# Fitting a nanobody to the strands and loop of a dehydratase

A row of β-strands offers a binder little to grip. At this site on a dehydratase from Pseudomonadota, small side chains of alanine, serine, threonine and valine lie beside charged ones, and an adjoining polar loop exposes backbone groups. A binder has to cover the nonpolar patches without leaving the polar atoms around them short of partners.

Target sequence: MPPLTRHTLAIYCGASGDHNPIHVDIDFAQSSGLDDVIAHGMLIMAYLGRLLTNSVRPSAIRSFDTRFQAMTKVGDSITASARVVEKYRNGDDRCIRIELAAVDQSGEVKATGTAVLALP

Starting nanobody (VHH): QVQLVESGGSLVQPGGSLRLSCAASGRTFDILFMGWFRQAPGKEREFVAAITFSDGSINYADSAKGRFTLSRDNTKNTVYLQMNSLKPDDTAVYYCAAKGWSDGGKPPGLTRYWGQGTQVTVSS

Co-folded model of the target and the binder:
Amino acid sequence: MPPLTRHTLAIYCGASGDHNPIHVDIDFAQSSGLDDVIAHGMLIMAYLGRLLTNSVRPSAIRSFDTRFQAMTKVGDSITASARVVEKYRNGDDRCIRIELAAVDQSGEVKATGTAVLALP
Amino acid sequence: QVQLVESGGSLVQPGGSLRLSCAASGRTFDILFMGWFRQAPGKEREFVAAITFSDGSINYADSAKGRFTLSRDNTKNTVYLQMNSLKPDDTAVYYCAAKGWSDGGKPPGLTRYWGQGTQVTVSS
């Protein structure tokens, strides 16, 4: 992903309805002890979710859980990655369990997740 | 397991150049990033540069931009750090680093791998 910009966060603020000033108001972020605004946690989840939906229809996603681990700053370049960790059957369904992660340009983990997908 | 072997560290004069290399071996198919950190005496280890394997994008720390160039040999899982216009402040142990999915027990996860380091000294 290209480096996050304040412009991207402003667009996401409108699209998501998350208007917390920590994401868009530099003066507020600085008064709170940060150097700059930070990304919405839900934006990082959307990156992980898009990685899944690039491969399967949303109806194939049986579960999708994330865990937030670190703030993402303006200028960070996020890489979403996934790995199959288990294949199994649940009744007639063939399922896979996937681990996901969002990682910045230095290798710092920003979020992790797990998903279960049903195979056709 | 991923193993990282660095080479190329040396003593050079200010303004000189060095090329560091790092070869990855073992289970390399799950590497996401490969690059360099450095640690000067009495300081914390800091990011220098890395390449993202999925799209080939390269990121540099501010201290490295314009002077250091990272490149990758796609056939050998090897990265190179060309360091030009070296300054005494660049003196450090340079560590190759990789980030990748581990094959360990459950749950596996993202693991950072380190080389043993190579000393770069910039001094007259």

Every structure here is computed, and each verdict on binding comes from assessing those models, with nothing measured. Numbering runs sequentially along each chain and follows no antibody scheme.

At the start, the binder's W101 and F33 lie on the target's strands, while its F47, N59, K99 and R112 meet the target loop around Q105 to G107. Each candidate makes one edit to the binder and is compared with the baseline, the best design so far.

## Candidate 1: G109→P

G109→P, in CDR3, is predicted to destabilize the complex. The glycine only grazes target R83 and E99, yet with proline the binder cannot be placed reliably. Proline restricts the backbone, so it may forbid a bend that glycine allows. The starting design remains the baseline.

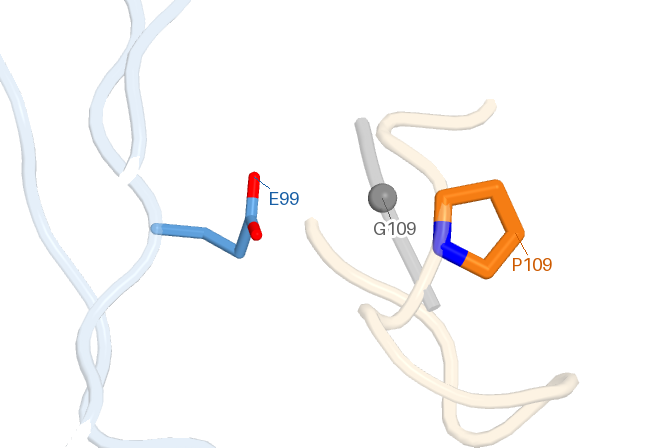
G109→P near target E99, with the old side chain in gray, the new one in orange and target residues in blue. In every panel, a dashed line is a polar contact in that particular model; the discussion ignores those that don't recur across predictions.

## Candidate 2: K99→V

With K99→V in CDR3, the nanobody is predicted to bind far more weakly. The lysine rests against target G107 and hydrogen bonds to its backbone. Valine has neither the reach nor a side-chain donor, which may be why the model settles on no dependable arrangement. The lysine stays.

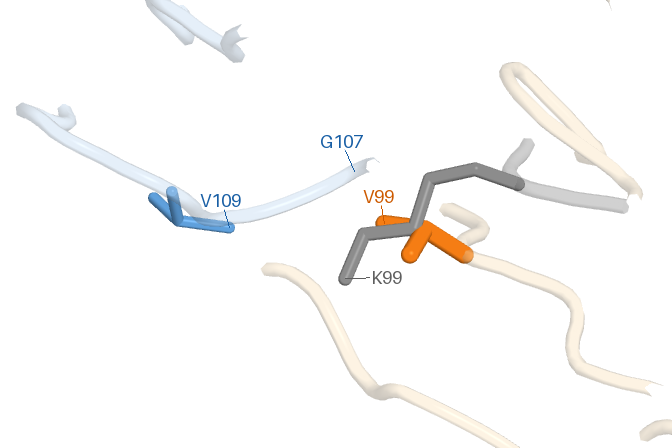
K99→V with target G107 and V109.

## Candidate 3: P108→E

The predicted effect of P108→E is negative. This CDR3 proline sits against target V85 and E99, whereas the glutamate variant has no trustworthy placement. An acid reaching toward target E99 could be repelled, though that is only an inference. The edit is dropped.

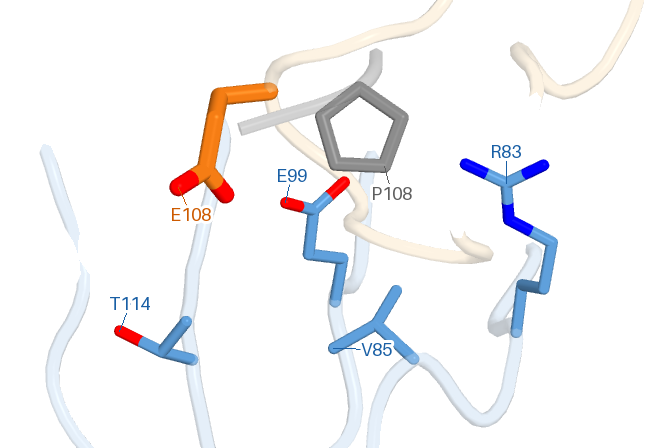
P108→E laid onto the earlier pose, with target R83, V85, E99 and T114.

## Candidate 4: K106→R

K106→R, also in CDR3, is predicted to be harmful. The lysine has no lasting contact with the target and arginine keeps its charge, yet the docking becomes uncertain. The contacts do not explain this, and the baseline stands.

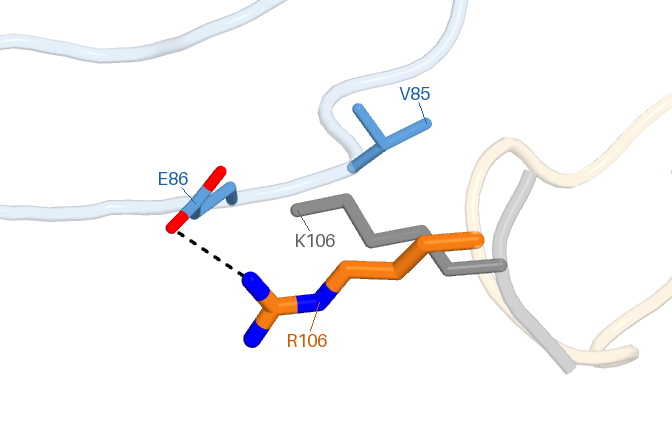
K106→R with target V85 and E86.

## Candidate 5: F33→Q

F33→Q, in CDR1, is predicted to destabilize the complex severely. The phenylalanine covers target T79 and V103, and with glutamine no convincing complex emerges. A flexible amide is probably a poor substitute for a flat ring here, so the phenylalanine is retained.

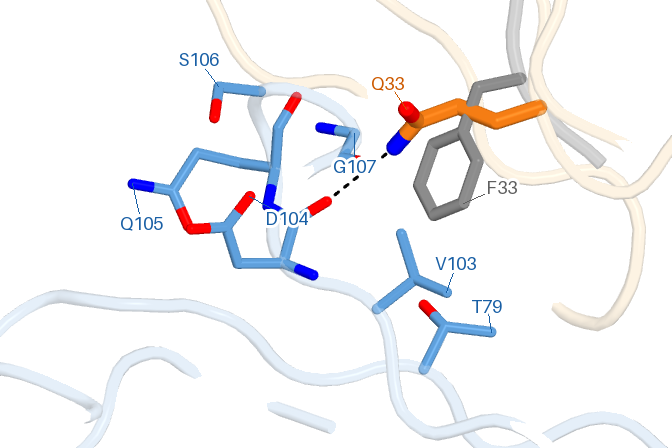
F33→Q with target T79, V103 and D104 through G107.

## Candidate 6: K99→T

K99→T is predicted to be harmless, leaving binding about level. The hydrogen bond to target G107 is gone, the threonine finds no regular partner, and the nanobody docks differently. Neither short replacement at this position supports the original arrangement, but the contacts do not say why threonine finds an alternative and valine does not. The baseline keeps K99.

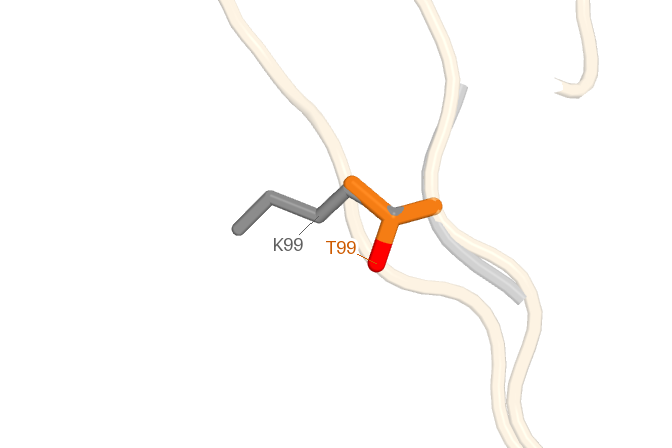
K99→T with the old binder laid onto the new pose and no target residue close enough to draw.

## Candidate 7: W101→S

For W101→S in CDR3, the predicted effect is strongly negative. The tryptophan spans target S81 to R83 on one strand and E99 to A101 on another, and hydrogen bonds to S81. Small residues such as target A101 plausibly leave room for a broad ring that serine cannot fill. The variant has no reliable position on the target and is set aside.

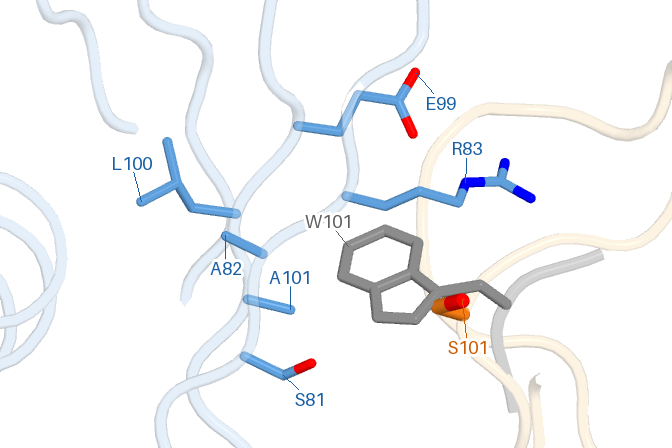
W101→S laid onto the earlier pose, with target S81 to R83 and E99 to A101.

## Candidate 8: T52→F

T52→F, in CDR2, is predicted to stabilize the complex. Threonine only brushes target T79, while phenylalanine lies against T79, V103 and D104. Burying the threonine methyl and valine side chain of the target under a ring is the likely benefit.

Elsewhere, binder L110 gains contact with target V109, while target S81 loses its contact with binder L32 and its hydrogen bond to W101. This candidate becomes the baseline.

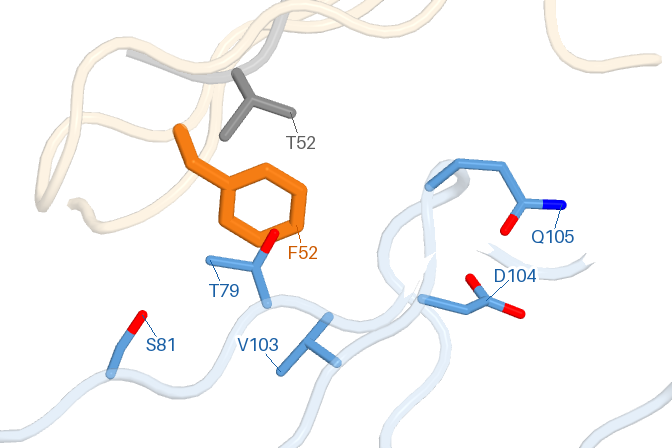
T52→F with target T79, S81, V103, D104 and Q105.

## Candidate 9: F33→H

Adding F33→H gives a nanobody predicted to bind more tightly. With F52 in place, binder F33 now lies against target S106 and G107, away from its original strand partners. Histidine keeps those loop contacts and adds a hydrogen bond to the backbone of target Q105. A ring that can also hydrogen bond seems well suited to this polar loop. Glutamine offers polarity without a ring, though it was tried on the earlier baseline.

Binder L32 returns to target S81, and binder R112 gains a salt bridge with target E108 while losing its hydrogen bond to G107. Binder F52 and L110 let go of target D104 and A101, respectively. The baseline now carries T52→F + F33→H.

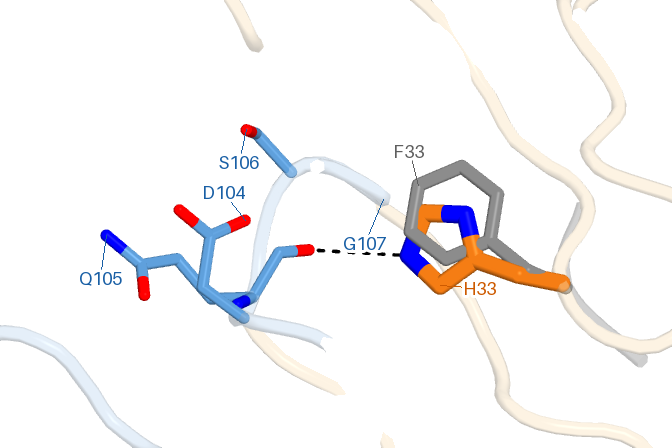
F33→H with target D104, Q105, S106 and G107.

## Candidate 10: G104→F

G104→F, in CDR3, is predicted to be very harmful. The glycine makes no persistent target contact, and the phenylalanine variant cannot be docked with confidence. Crowding or a changed loop shape could be responsible, but no lost contact at this position accounts for it. Glycine stays.

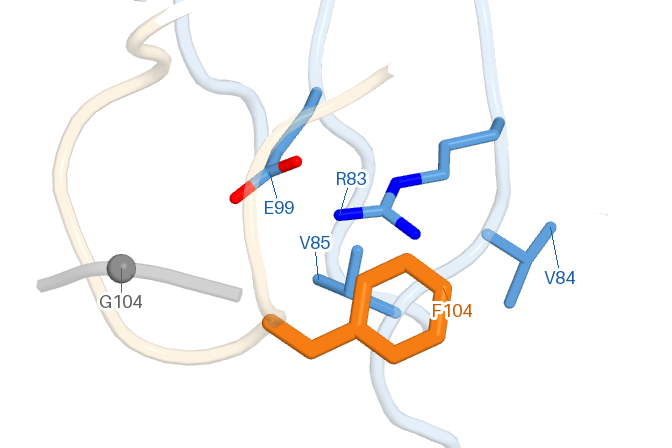
G104→F laid onto the earlier pose, with target R83, V84, V85 and E99.

## Candidate 11: G109→V

With G109→V, binding is predicted to be much weaker. Neither residue holds a contact with the target, but the nanobody shifts. Its W101 slips off target S81 and A82, and its S102 loses a backbone hydrogen bond to target R83. Together with the proline result, this suggests that CDR3 needs glycine's freedom or small size here to present its other residues. The baseline is unchanged.

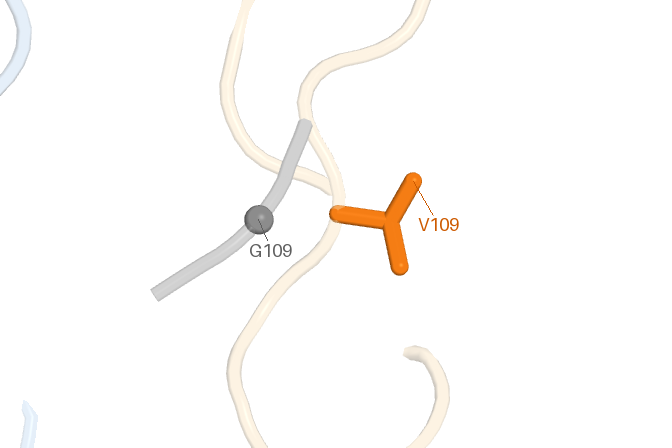
G109→V, with no target residue close enough to draw.

## Candidate 12: P108→D

P108→D is predicted to leave stability about the same. In this baseline the proline lies on target E99 and T112 to T114, whereas aspartate only skims R67, Q69 and T112. Binder P107 moves from target R67 to T114, and the salt bridge from binder R112 to target E108 disappears.

The aspartate sits away from target E99, which may explain why it is tolerated when glutamate was not, although the baselines also differ. With nothing gained, proline is kept.

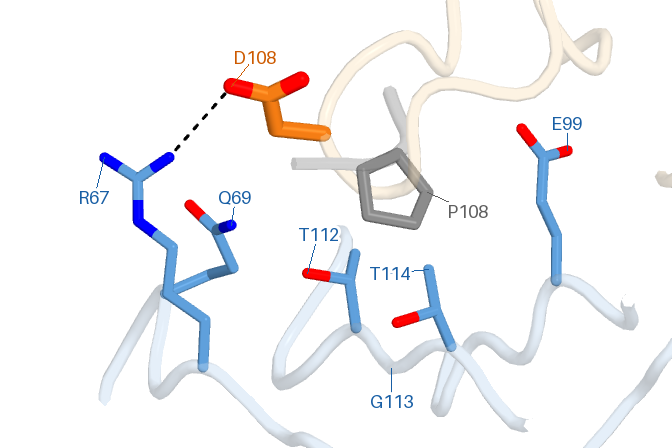
P108→D with target R67, Q69, E99 and T112 to T114.

## Candidate 13: N59→A

The predicted effect of N59→A, in CDR2, is large and negative. The asparagine rests against target Q105, and trimming it to a methyl leaves the complex poorly defined. The fit of one amide side chain against another may matter more than this modest contact suggests. N59 remains.

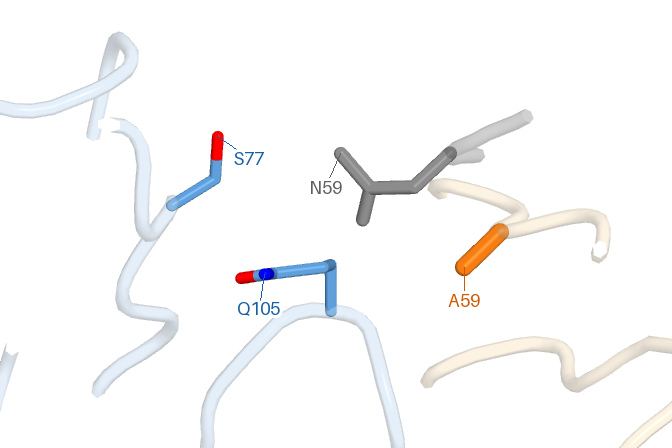
N59→A with target S77 and Q105.

## Candidate 14: D55→P

D55→P, in CDR2, is predicted to be harmless but no help. Both residues make only glancing contact with target T79. Binder F52 regains target D104, while binder S54 loses a hydrogen bond to target S81. This peripheral position appears to need no charge, and the edit is not carried forward.

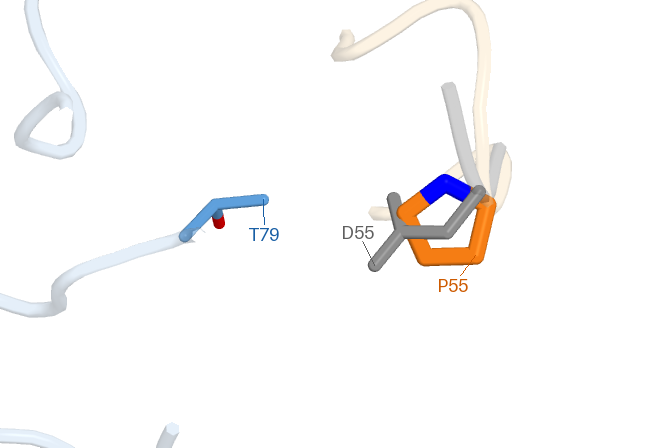
D55→P with target T79.

## Candidate 15: L32→I

L32→I, in CDR1, has essentially no predicted effect on binding. Isoleucine sits against target S81 as leucine does, so either aliphatic shape seems adequate. Binder F52 and L110 recover target D104 and A101, and binder S54 loses its hydrogen bond to S81. The baseline keeps leucine.

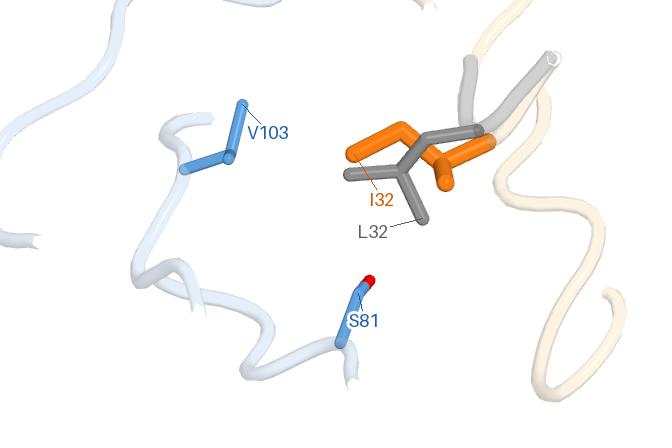
L32→I with target S81 and V103.

## Candidate 16: W101→Y

W101→Y is predicted to destabilize the complex greatly. Tryptophan still bridges the target's S81 to R83 and E99 to A101 stretches, while tyrosine yields no credible docking. Since serine also fares badly, the size and shape of the fused rings probably matter, and aromatic character alone seems insufficient. Tryptophan stays.

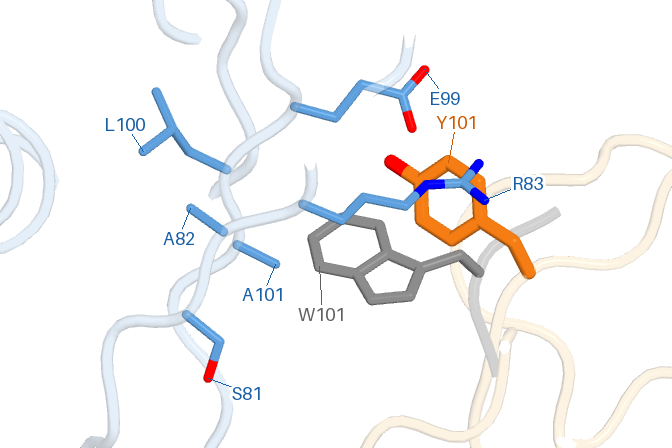
W101→Y laid onto the earlier pose, with target S81 to R83 and E99 to A101.

## Candidate 17: R112→E

With R112→E in CDR3, the nanobody is predicted to bind far more weakly. The arginine hydrogen bonds to the backbone of target S106 and pairs with target E108. Glutamate cannot donate that bond and would face a like charge, a plausible reason that its placement is unresolved. The edit is rejected.

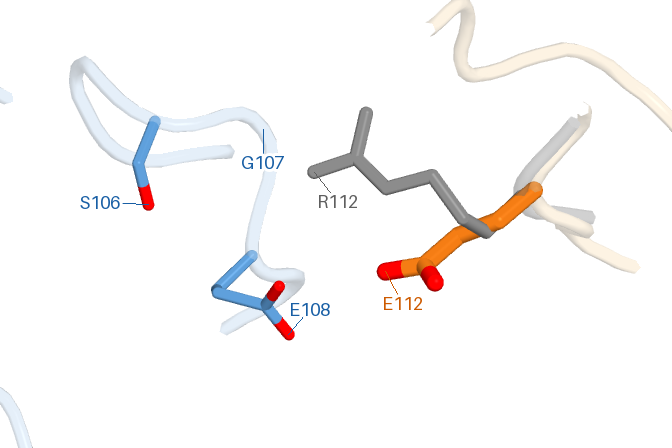
R112→E laid onto the earlier pose, with target S106, G107 and E108.

## The resulting design: T52→F + F33→H

The best design overall carries T52→F + F33→H. It is predicted to bind far more tightly than the start, although its modelled interface is only moderately certain.

Final sequence: QVQLVESGGSLVQPGGSLRLSCAASGRTFDILHMGWFRQAPGKEREFVAAIFFSDGSINYADSAKGRFTLSRDNTKNTVYLQMNSLKPDDTAVYYCAAKGWSDGGKPPGLTRYWGQGTQVTVSS

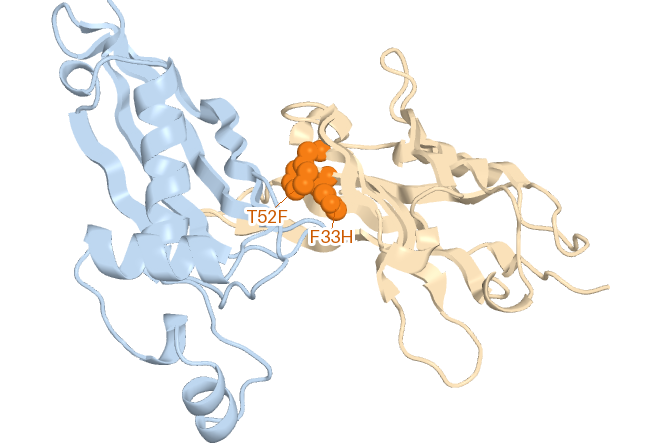
The whole final complex, with the target in pale blue, the binder in pale orange and side chains that differ from the start as orange spheres.

## What this target asks of a binder

On the strands, the predictions favor broad rings: tryptophan at binder position 101 across target S81 to R83 and E99 to A101, and phenylalanine at 52 over target T79 and V103. Around them, binder D30 and S102 engage target R83 and binder S54 hydrogen bonds to target S81, though those three positions were never edited.

At the target loop from Q105 to E108, the models favor side chains that can hydrogen bond to exposed backbone. Binder H33 reaches the backbone of Q105, K99 that of G107, and R112 that of S106, with R112 also pairing with E108. Binder N59 is worth keeping against Q105, and framework residues F37 and F47 add cover on the same loop.

The predictions argue against smaller side chains at binder 59 and 101, glutamine at 33, valine at 99, and glutamate at 108 or 112. They also favor keeping binder G104, K106 and G109, where substitutions hurt despite little direct contact. Isoleucine at 32, proline at 55 and aspartate at 108 are tolerated without predicted gain, as is threonine at 99, though only with a different docking.